Q: A phenylalanine sits among the helical residues of this site on dynein light chain from Hexamita inflata, near a strand that pairs with an 84-residue minibinder.

The target is: MTQADVKELYERIPKHIGVAGFIIFTDEGVKIESSFQDEETFKYRKEILQFALTSRAAIQDIDPNNELHYLRVRSDRREYICIPRDKYFIIVITLPDKIQELKKMGVEKKDK

The starting binder is: HFSLKELKALLRLLIQIVQNVIKLMDNDTEEFRKELEEIKEKFRELMDRDDEEAEKEAEELDERLEELLKKYGIEVEVTIPTKH

Predicted complex (target, then binder):
């Protein structure tokens, strides 16, 4: 993954409402980039890599001609969005309660 | 209209997700962990079987897992490209 690729992701990912942060790691678990402190990055990478790899394998078992486009997992406080690419995963972590709070405040949304 | 193979793949995916997500949750409970271990044990018993009884057990296990997800507020969405 090049520096230009990383810069593009930084520009796109943080602009979404409710995003707590993101992590990019390889299929082998090597951190490419993280917006979190090292301790949180390690914890997220450890758990999310396991289910991301398993999910991709499961989809291929169901139909070898398909591939995982993305995986979204929501728990009570956090949402994890896993986006596989050729050689890495992009993980976006959101705070659904914060998204709902902003909607209640009437925060203006970009809408055409 | 899931085959047994497809249902096992989905169960493996969901069980793995829940197993990892429970460690990321702030309010993990012993009850939740215990319920998950029961589902995992039954899934292990199911993995190597291909008979009609196994298909019924897999469907029942999926229902148990869905109830567990609802109970603890976990939602999973898997998206694949649409074939054209």
């Amino acid at each position: 993954m090049t520096q230009a690729d990383v810069k593009e992701l930084y520009e796109r990912i943080p602009k979404h409402i409710g995003v707590a942060g993101f992590i990019i790691f390889t299929d082998e678990g090597v951190k490419i980039e993280s917006s979190f402190q090292d301790e949180e990055t390690f914890k997220y990478r450890k758990e999310i890599l396991q289910f991301a790899l398993t999910s991709r394998a499961a989809i291929q078992d169901i139909d070898p001609n398909n591939e995982l486009h993305y995986l979204r997992v929501r728990s009570d406080r956090r949402e994890y969005i896993c986006i596989p690419r050729d050689k890495y995963f992009i993980i976006v972590i959101t705070l659904p309660d914060k998204i709902q709070e902003l909607k209640k405040m009437g925060v203006e949304k970009k809408d055409k | 209209h899931f085959s047994l193979k497809e249902l096992k793949a989905l169960l493996r995916l969901l069980i793995q997700i829940v197993q990892n997500v429970i460690k990321l949750m702030d309010n993990d409970t012993e009850e939740f962990r215990k319920e998950l271990e029961e589902i995992k044990e039954k899934f292990r018993e199911l993995m190597d079987r291909d008979d009609e009884e196994a298909e019924k057990e897999a469907e029942e296990l999926d229902e148990r897992l869905e109830e567990l997800l609802k109970k603890y507020g976990i939602e999973v969405e898997v998206t694949i490209p649409t074939k054209h």

How do they fit together?

A: The binder's first helix lies along the target helix bearing that residue, Phe51, while its strand makes backbone hydrogen bonds along target His69 to Arg74. All structures and outcomes here are a model's predictions, plausible but untested by experiment.

Q: The first mutant combines N20T, L24Y and E77T. Binder Asn20 hydrogen-bonds to target Glu47 and Gln50, Leu24 nestles among Lys43, Tyr44, Glu47 and Tyr80, and Glu77 engages Tyr70 and Arg72. Does the association weaken or strengthen?

A: It is predicted to weaken greatly, so the starting design remains the parent sequence. No reliable bound structure emerges, and the mutations can't be judged separately.

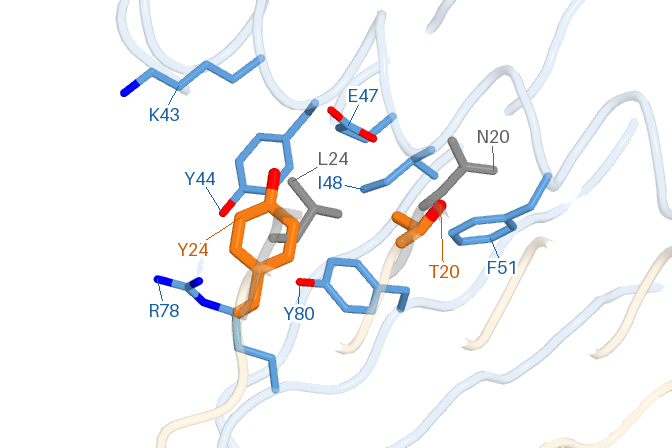
Binder L24Y and N20T near target Tyr44, Glu47, Phe51 and Tyr80, with old side chains gray, new ones orange and target residues blue. In every panel, a dashed line is a polar contact in that particular model; the description keeps to bonds found in a majority of the models.

Q: Binder Leu13 rests on target Ser55 and Ala58, and Gln16 on Gln50, Phe51 and Thr54. Do L13Q and Q16H improve affinity?

A: No, predicted affinity drops sharply. The binder's placement becomes uncertain, though a polar amide plausibly suits the space between the helices less well than leucine.

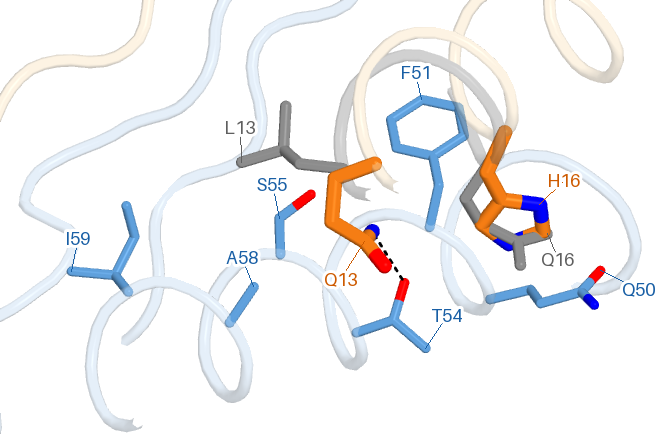
Binder L13Q and Q16H beside target Gln50, Phe51, Thr54, Ser55 and Ala58.

Q: Binder Lys5 grazes target Asp61, and Glu75 pairs through its backbone with target Arg74. Do K5R and E75R make it bind better?

A: No, modelled binding stays about the same, and neither is kept. Arg5 hydrogen-bonds to the backbone of Asp61, while Arg75 retains the strand pairing but brings positive charge close to Arg74. The effects may cancel, or both may be small.

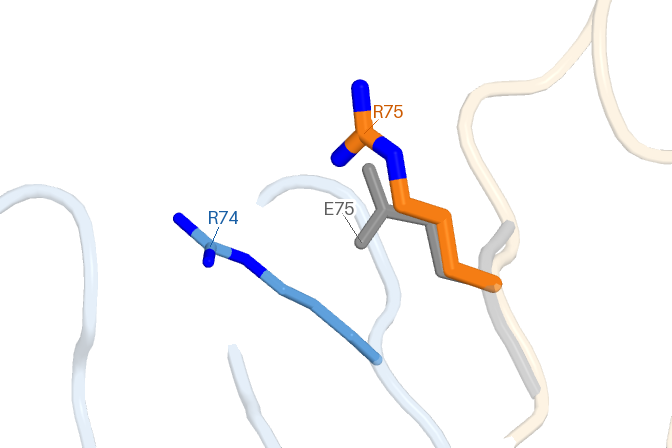
Binder E75R beside target Arg74.

Q: Take N20H, D26E and V78I. Binder Asn20 meets target Glu47, Gln50 and Phe51, loop residue Asp26 forms salt bridges with Arg77 and Arg78, and strand residue Val78 touches Ile59. Are these likely to hurt the interaction?

A: No, they should actually help, and this becomes the parent sequence. His20 hydrogen-bonds to Glu47 and lies against Gln50 and Phe51, while Glu26 and Ile78 keep their predecessors' partners. Binder Glu75 gains a salt bridge to target Arg72, though binder Arg12 loses one to Asp61. A polar ring may suit the mixed acidic and aromatic patch, but any of the three mutations could contribute.

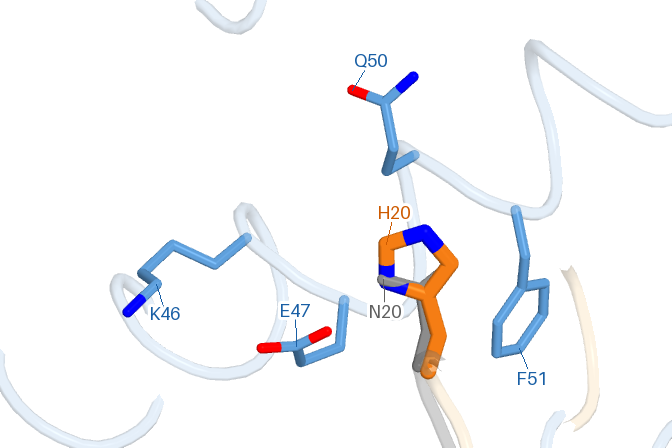
Binder N20H among target Lys46, Glu47, Gln50 and Phe51.

Q: Binder Leu13 now touches target Thr54, Ser55 and Ala58, Glu75 has that bridge to Arg72, and loop residue Ile80 meets Asn66. Do L13F, E75R and I80V weaken or strengthen the association?

A: They weaken it considerably in the prediction. Phe13 keeps the same neighbours, Val80 touches target Ile59 and Asn66, and Arg75 trades the salt bridge for like charge near Arg74. The phenyl ring may be too bulky, or the charge reversal, tolerated earlier, may cost more now that there is a bridge to lose.

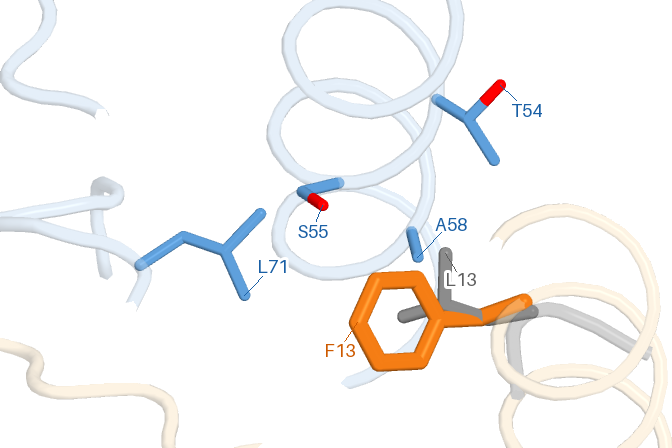
Binder L13F near target Thr54, Ser55, Ala58 and Leu71.

Q: Binder Leu24 fills the pocket by target Tyr44, Ile48 and Tyr80, while Glu26 and Glu75 pair with target arginines. Tell me whether L24S, E26Q and E75Q improve affinity.

A: No, computed affinity falls steeply, with no dependable pose to inspect. Serine is probably too small and polar for the pocket, and glutamines cannot form salt bridges.

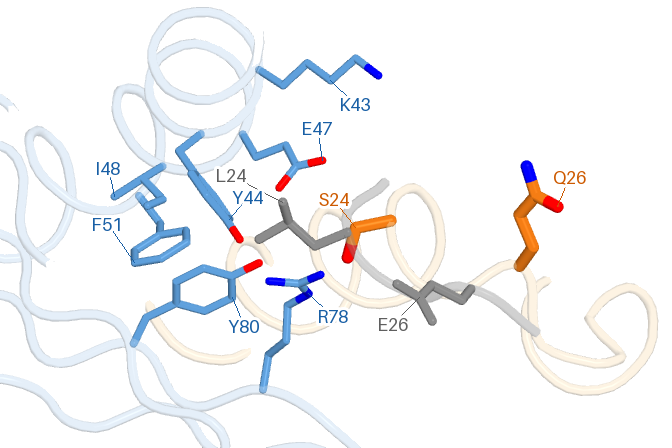
Binder L24S and E26Q near target Tyr44, Ile48, Arg78 and Tyr80.

Q: On the binder's helix, Ala9 touches target Ile62; on its strand, Thr79 pairs with His69 and Tyr70. Do A9I and T79N make it bind better?

A: Yes, predicted binding goes up, and both enter the parent sequence. Ile9 reaches target Ala58 and Asp61 as well as Ile62, and Asn79 keeps the pairing while adding a hydrogen bond to His69. Broader hydrophobic coverage, the added bond or both could explain the gain.

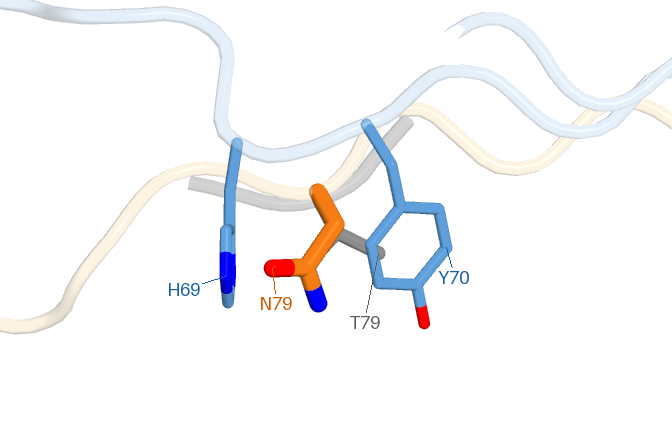
Binder T79N beside target His69 and Tyr70.

Q: Binder Glu6 leans on target Ile62, Leu24 occupies its pocket, and Glu77 bonds to Tyr70 and Arg72. Are E6D, L24K and E77Q likely to hurt the interaction?

A: Yes, they are expected to hurt it badly. No trustworthy complex emerges, but placing a charge in a largely hydrophobic pocket and giving up a salt bridge are both plausible costs.

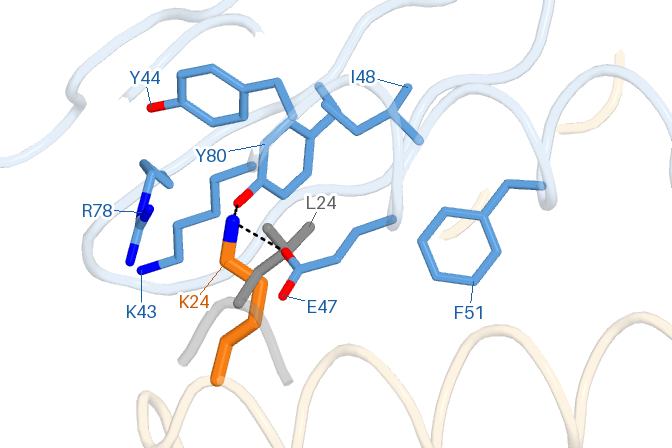
Binder L24K among target Lys43, Tyr44, Glu47, Ile48 and Tyr80.

Q: Binder Glu75 bridges to target Arg72, and Ile80 now contacts Ile59 and Glu67. Does the E75Q and I80V mutant weaken or strengthen the association?

A: It does neither in the model, so the parent sequence stands. Gln75 loses the bridge but keeps its backbone bond to target Arg74, and Val80 still reaches Ile59. That bridge and isoleucine's extra carbon both look dispensable.

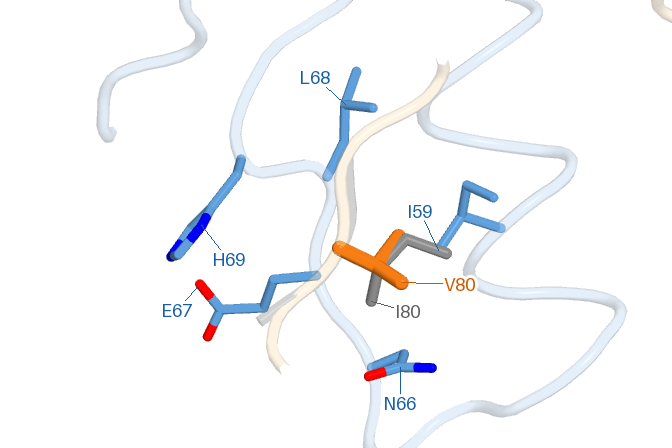
Binder I80V near target Ile59, Asn66 and Glu67.

Q: Consider E6Y, I74E and E77K. Binder Glu6 touches target Ile62, loop residue Ile74 touches Ser75, and Glu77 pairs with Arg72. Does affinity improve?

A: No, predicted affinity drops a long way, and the bound arrangement is unresolved. Lys77 would face the positive Arg72, which suggests repulsion, though the other mutations may matter too.

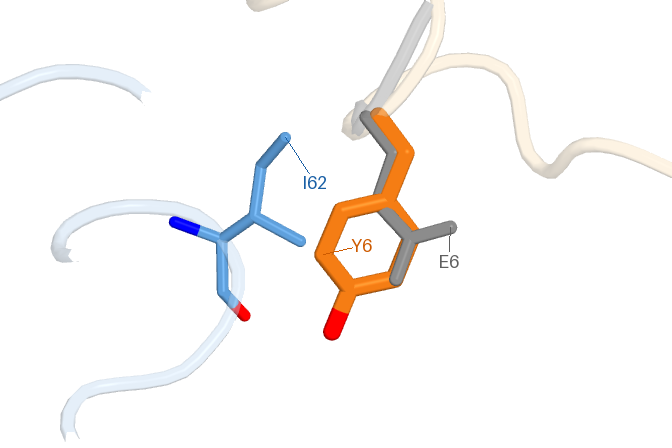
Binder E6Y beside target Ile62, with the mutant laid onto the parent sequence's pose.

Q: In the binder's first helix, Ile17 sits against target Phe51 and Val73, and Lys23 against Glu47. Do I17H and K23R give better binding?

A: No, the mutant is predicted to bind worse. His17 keeps Phe51 and hydrogen-bonds to target Thr54 but leaves Val73, while Arg23 only brushes Glu47. A polar bond may be poor compensation for hydrophobic packing that spans the target's helix and strand.

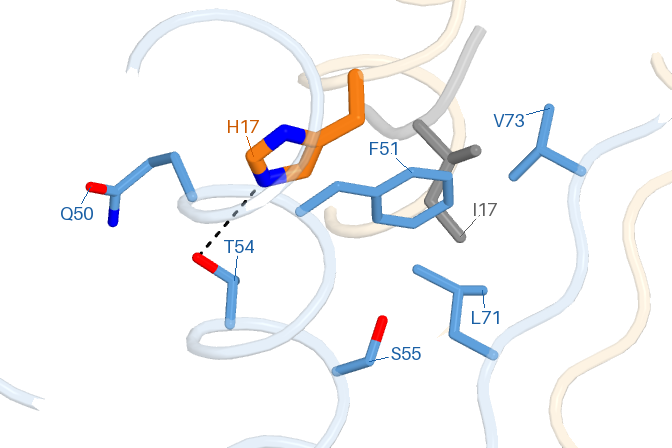
Binder I17H among target Gln50, Phe51, Thr54 and Val73.

Q: Binder His20 hydrogen-bonds to target Glu47, whereas Tyr72, in the binder's third helix, has no lasting target contact. Would H20Y and Y72F hurt the interaction?

A: Yes, the predicted harm is large. Tyr20 keeps histidine's neighbours but lacks its hydrogen bond, and Phe72 stays off the interface. The missing bond is a likely cause, although Y72F could affect the binder's own fold.

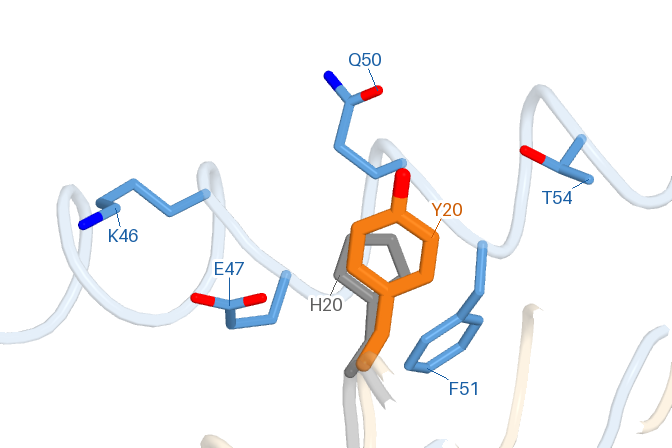
Binder H20Y near target Glu47, Gln50 and Phe51.

Q: Binder Lys56, also in the third helix, has no consistent target partner, and Ile80 touches target Ile59 and Glu67. Do K56R and I80V weaken or strengthen the association?

A: Neither, by the prediction, and they aren't carried forward. Arg56 finds no partner either, and Val80 retains Ile59, which again appears sufficient.

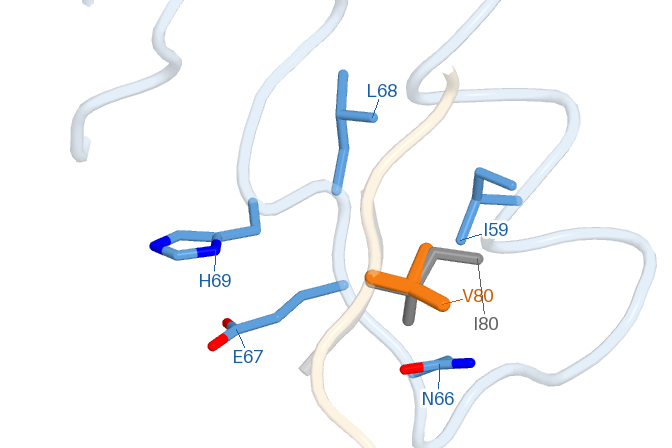
Binder I80V beside target Ile59, Glu67 and Leu68.

Q: Binder His20 lies against target Glu47, Gln50 and Phe51, and Ile74 against Ser75. Do H20N and I74K improve affinity?

A: No, modelled affinity drops markedly. Asn20 hydrogen-bonds to Gln50 and the backbone of Glu47, and Lys74 to Ser75, but binder Ile9 and Leu13 lose some packing. This fits a preference for histidine at position 20, without excluding a penalty from the lysine.

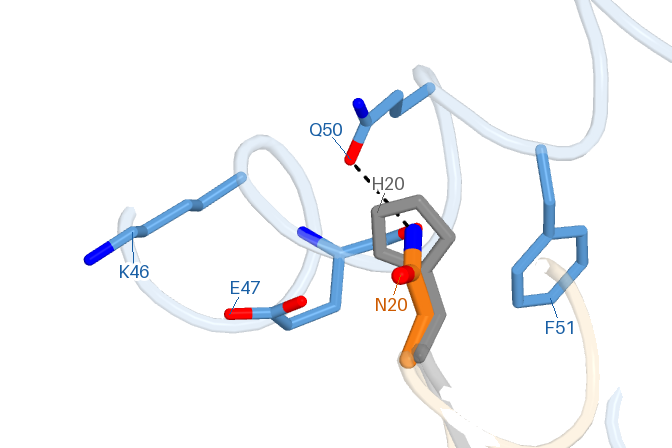
Binder H20N among target Lys46, Glu47, Gln50 and Phe51.

Q: What about H20Y, E77W and P81L? Binder His20 bonds to target Glu47, Glu77 to Tyr70 and Arg72, and loop residue Pro81 touches His69. Is binding better?

A: No, it is expected to be worse. Tyr20 again lacks the hydrogen bond, and Trp77 lies on Arg72 without the salt bridge or the bond to Tyr70. Leu81 gains a backbone bond to target Glu67, and the binder's tail adds bonds to Asn65 and Asn66, perhaps softening those losses.

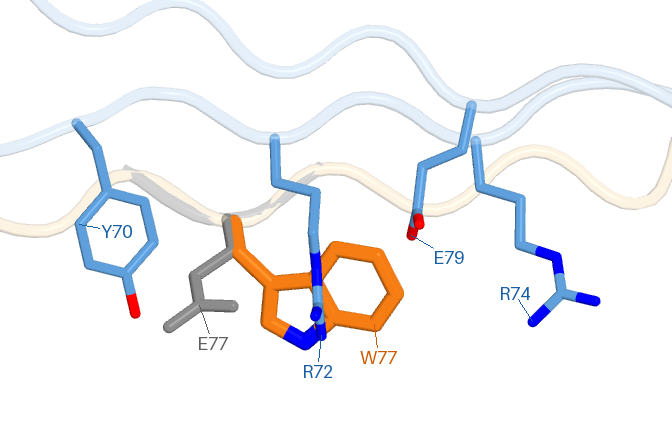
Binder E77W near target Tyr70, Arg72 and Arg74.

Q: Binder Leu24 sits in the pocket bordered by target Glu47, and Glu26 pairs with target Arg78. Are L24E and E26R likely to hurt?

A: Yes, severely, according to the model. Glu24 hydrogen-bonds to target Tyr80 but gives up most of the pocket and approaches the negative Glu47. Arg26 loses the bridge and hardly reaches target Asp76. Both charges seem mismatched to their surroundings.

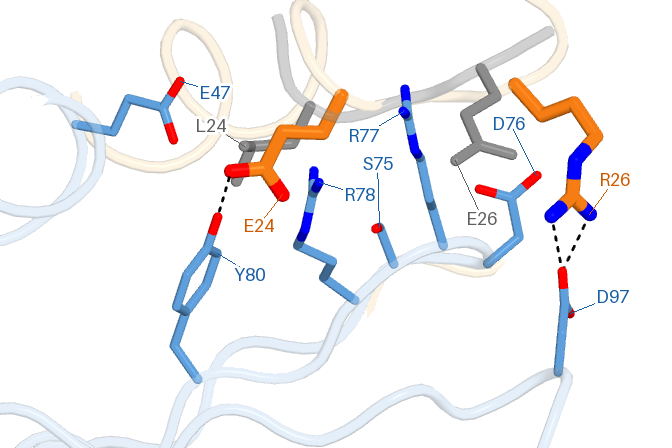
Binder L24E and E26R near target Glu47, Asp76, Arg78 and Tyr80, with the old binder laid onto the new pose.

Q: Binder Met25 touches target Asp76, Val76 rests on Val73, and Glu77 engages Tyr70 and Arg72. Do M25E, V76A and E77A weaken or strengthen the association?

A: They weaken the computed association greatly. Glu25 finds hydrogen bonds to target Ser75 and Tyr80, but Ala76 scarcely meets Val73, Ala77 keeps only its backbone bond, and binder Glu26 and Glu75 lose their bridges. The strand probably needs side-chain support as well as backbone pairing.

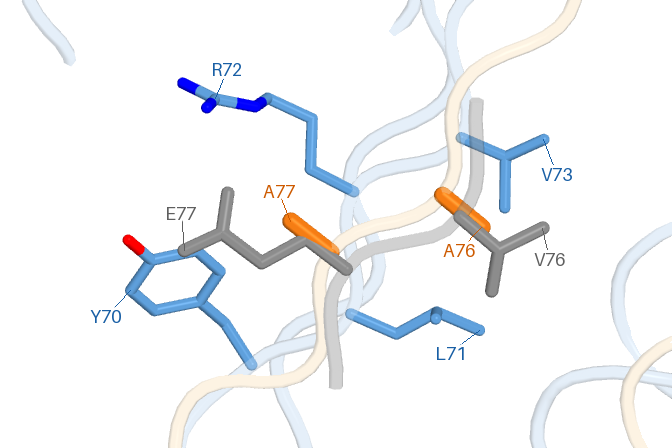
Binder E77A and V76A along target Tyr70, Leu71, Arg72 and Val73.

Q: Binder His20 bonds to target Glu47, Leu24 fills the pocket by Tyr44 and Tyr80, and Ile80 meets Ile59 and Glu67. Do H20M, L24Q and I80V improve affinity?

A: No, predicted affinity is far lower. Met20 retains only target Phe51, Gln24 hydrogen-bonds to Tyr80 but loses Lys43, Tyr44 and Ile48, and Val80 keeps Ile59. Since I80V is tolerated in other mutants, the helix mutations are the likelier causes.

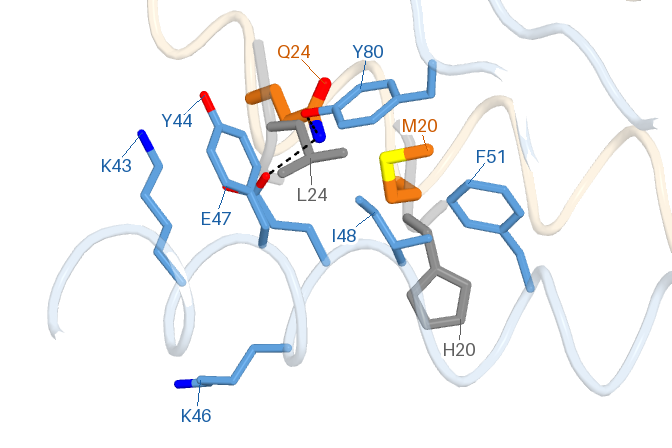
Binder L24Q and H20M near target Tyr44, Glu47, Ile48, Phe51 and Tyr80.

Q: Which design comes out best overall?

A: The one carrying A9I, N20H, D26E, V78I and T79N, which is predicted to bind far better than the start and has a confidently modelled interface.

Its sequence is: HFSLKELKILLRLLIQIVQHVIKLMENDTEEFRKELEEIKEKFRELMDRDDEEAEKEAEELDERLEELLKKYGIEVEINIPTKH

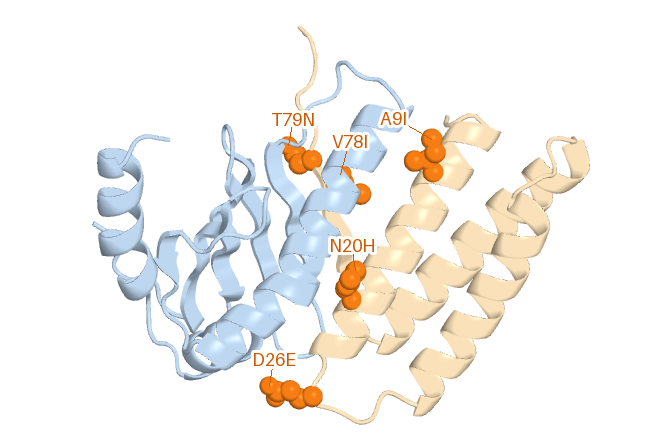
The whole final complex, with the target pale blue, the binder pale orange and side chains that differ from the start as orange spheres.

Q: What does this target want from a binder?

A: The predictions favor a helix with an aliphatic face beside a paired strand, though the mutations come in groups, so individual preferences are inferences. On the binder's helix, Ile9 and Leu13 cover the target from Thr54 to Ile62, Ile17 spans Phe51 and Val73, and Leu24 fills the pocket by Tyr44 and Tyr80. Binder position 20 does best with histidine, which combines a hydrogen bond to target Glu47 with packing against Phe51.

On the binder's strand, they favor hydrophobic Val76 against target Val73, acidic Glu77 facing Tyr70 and Arg72, and polar Asn79 at His69. An acid at binder position 26 complements target Arg78. Binder positions 5, 56 and 80 appear to accept conservative swaps, and position 75 can do without its charge.

The predictions argue against polar or aromatic replacements for binder Leu13, Ile17 and Leu24, charges in place of Ile74, trimming the strand to alanines, and positive residues at positions 26 and 77, where the target presents arginines.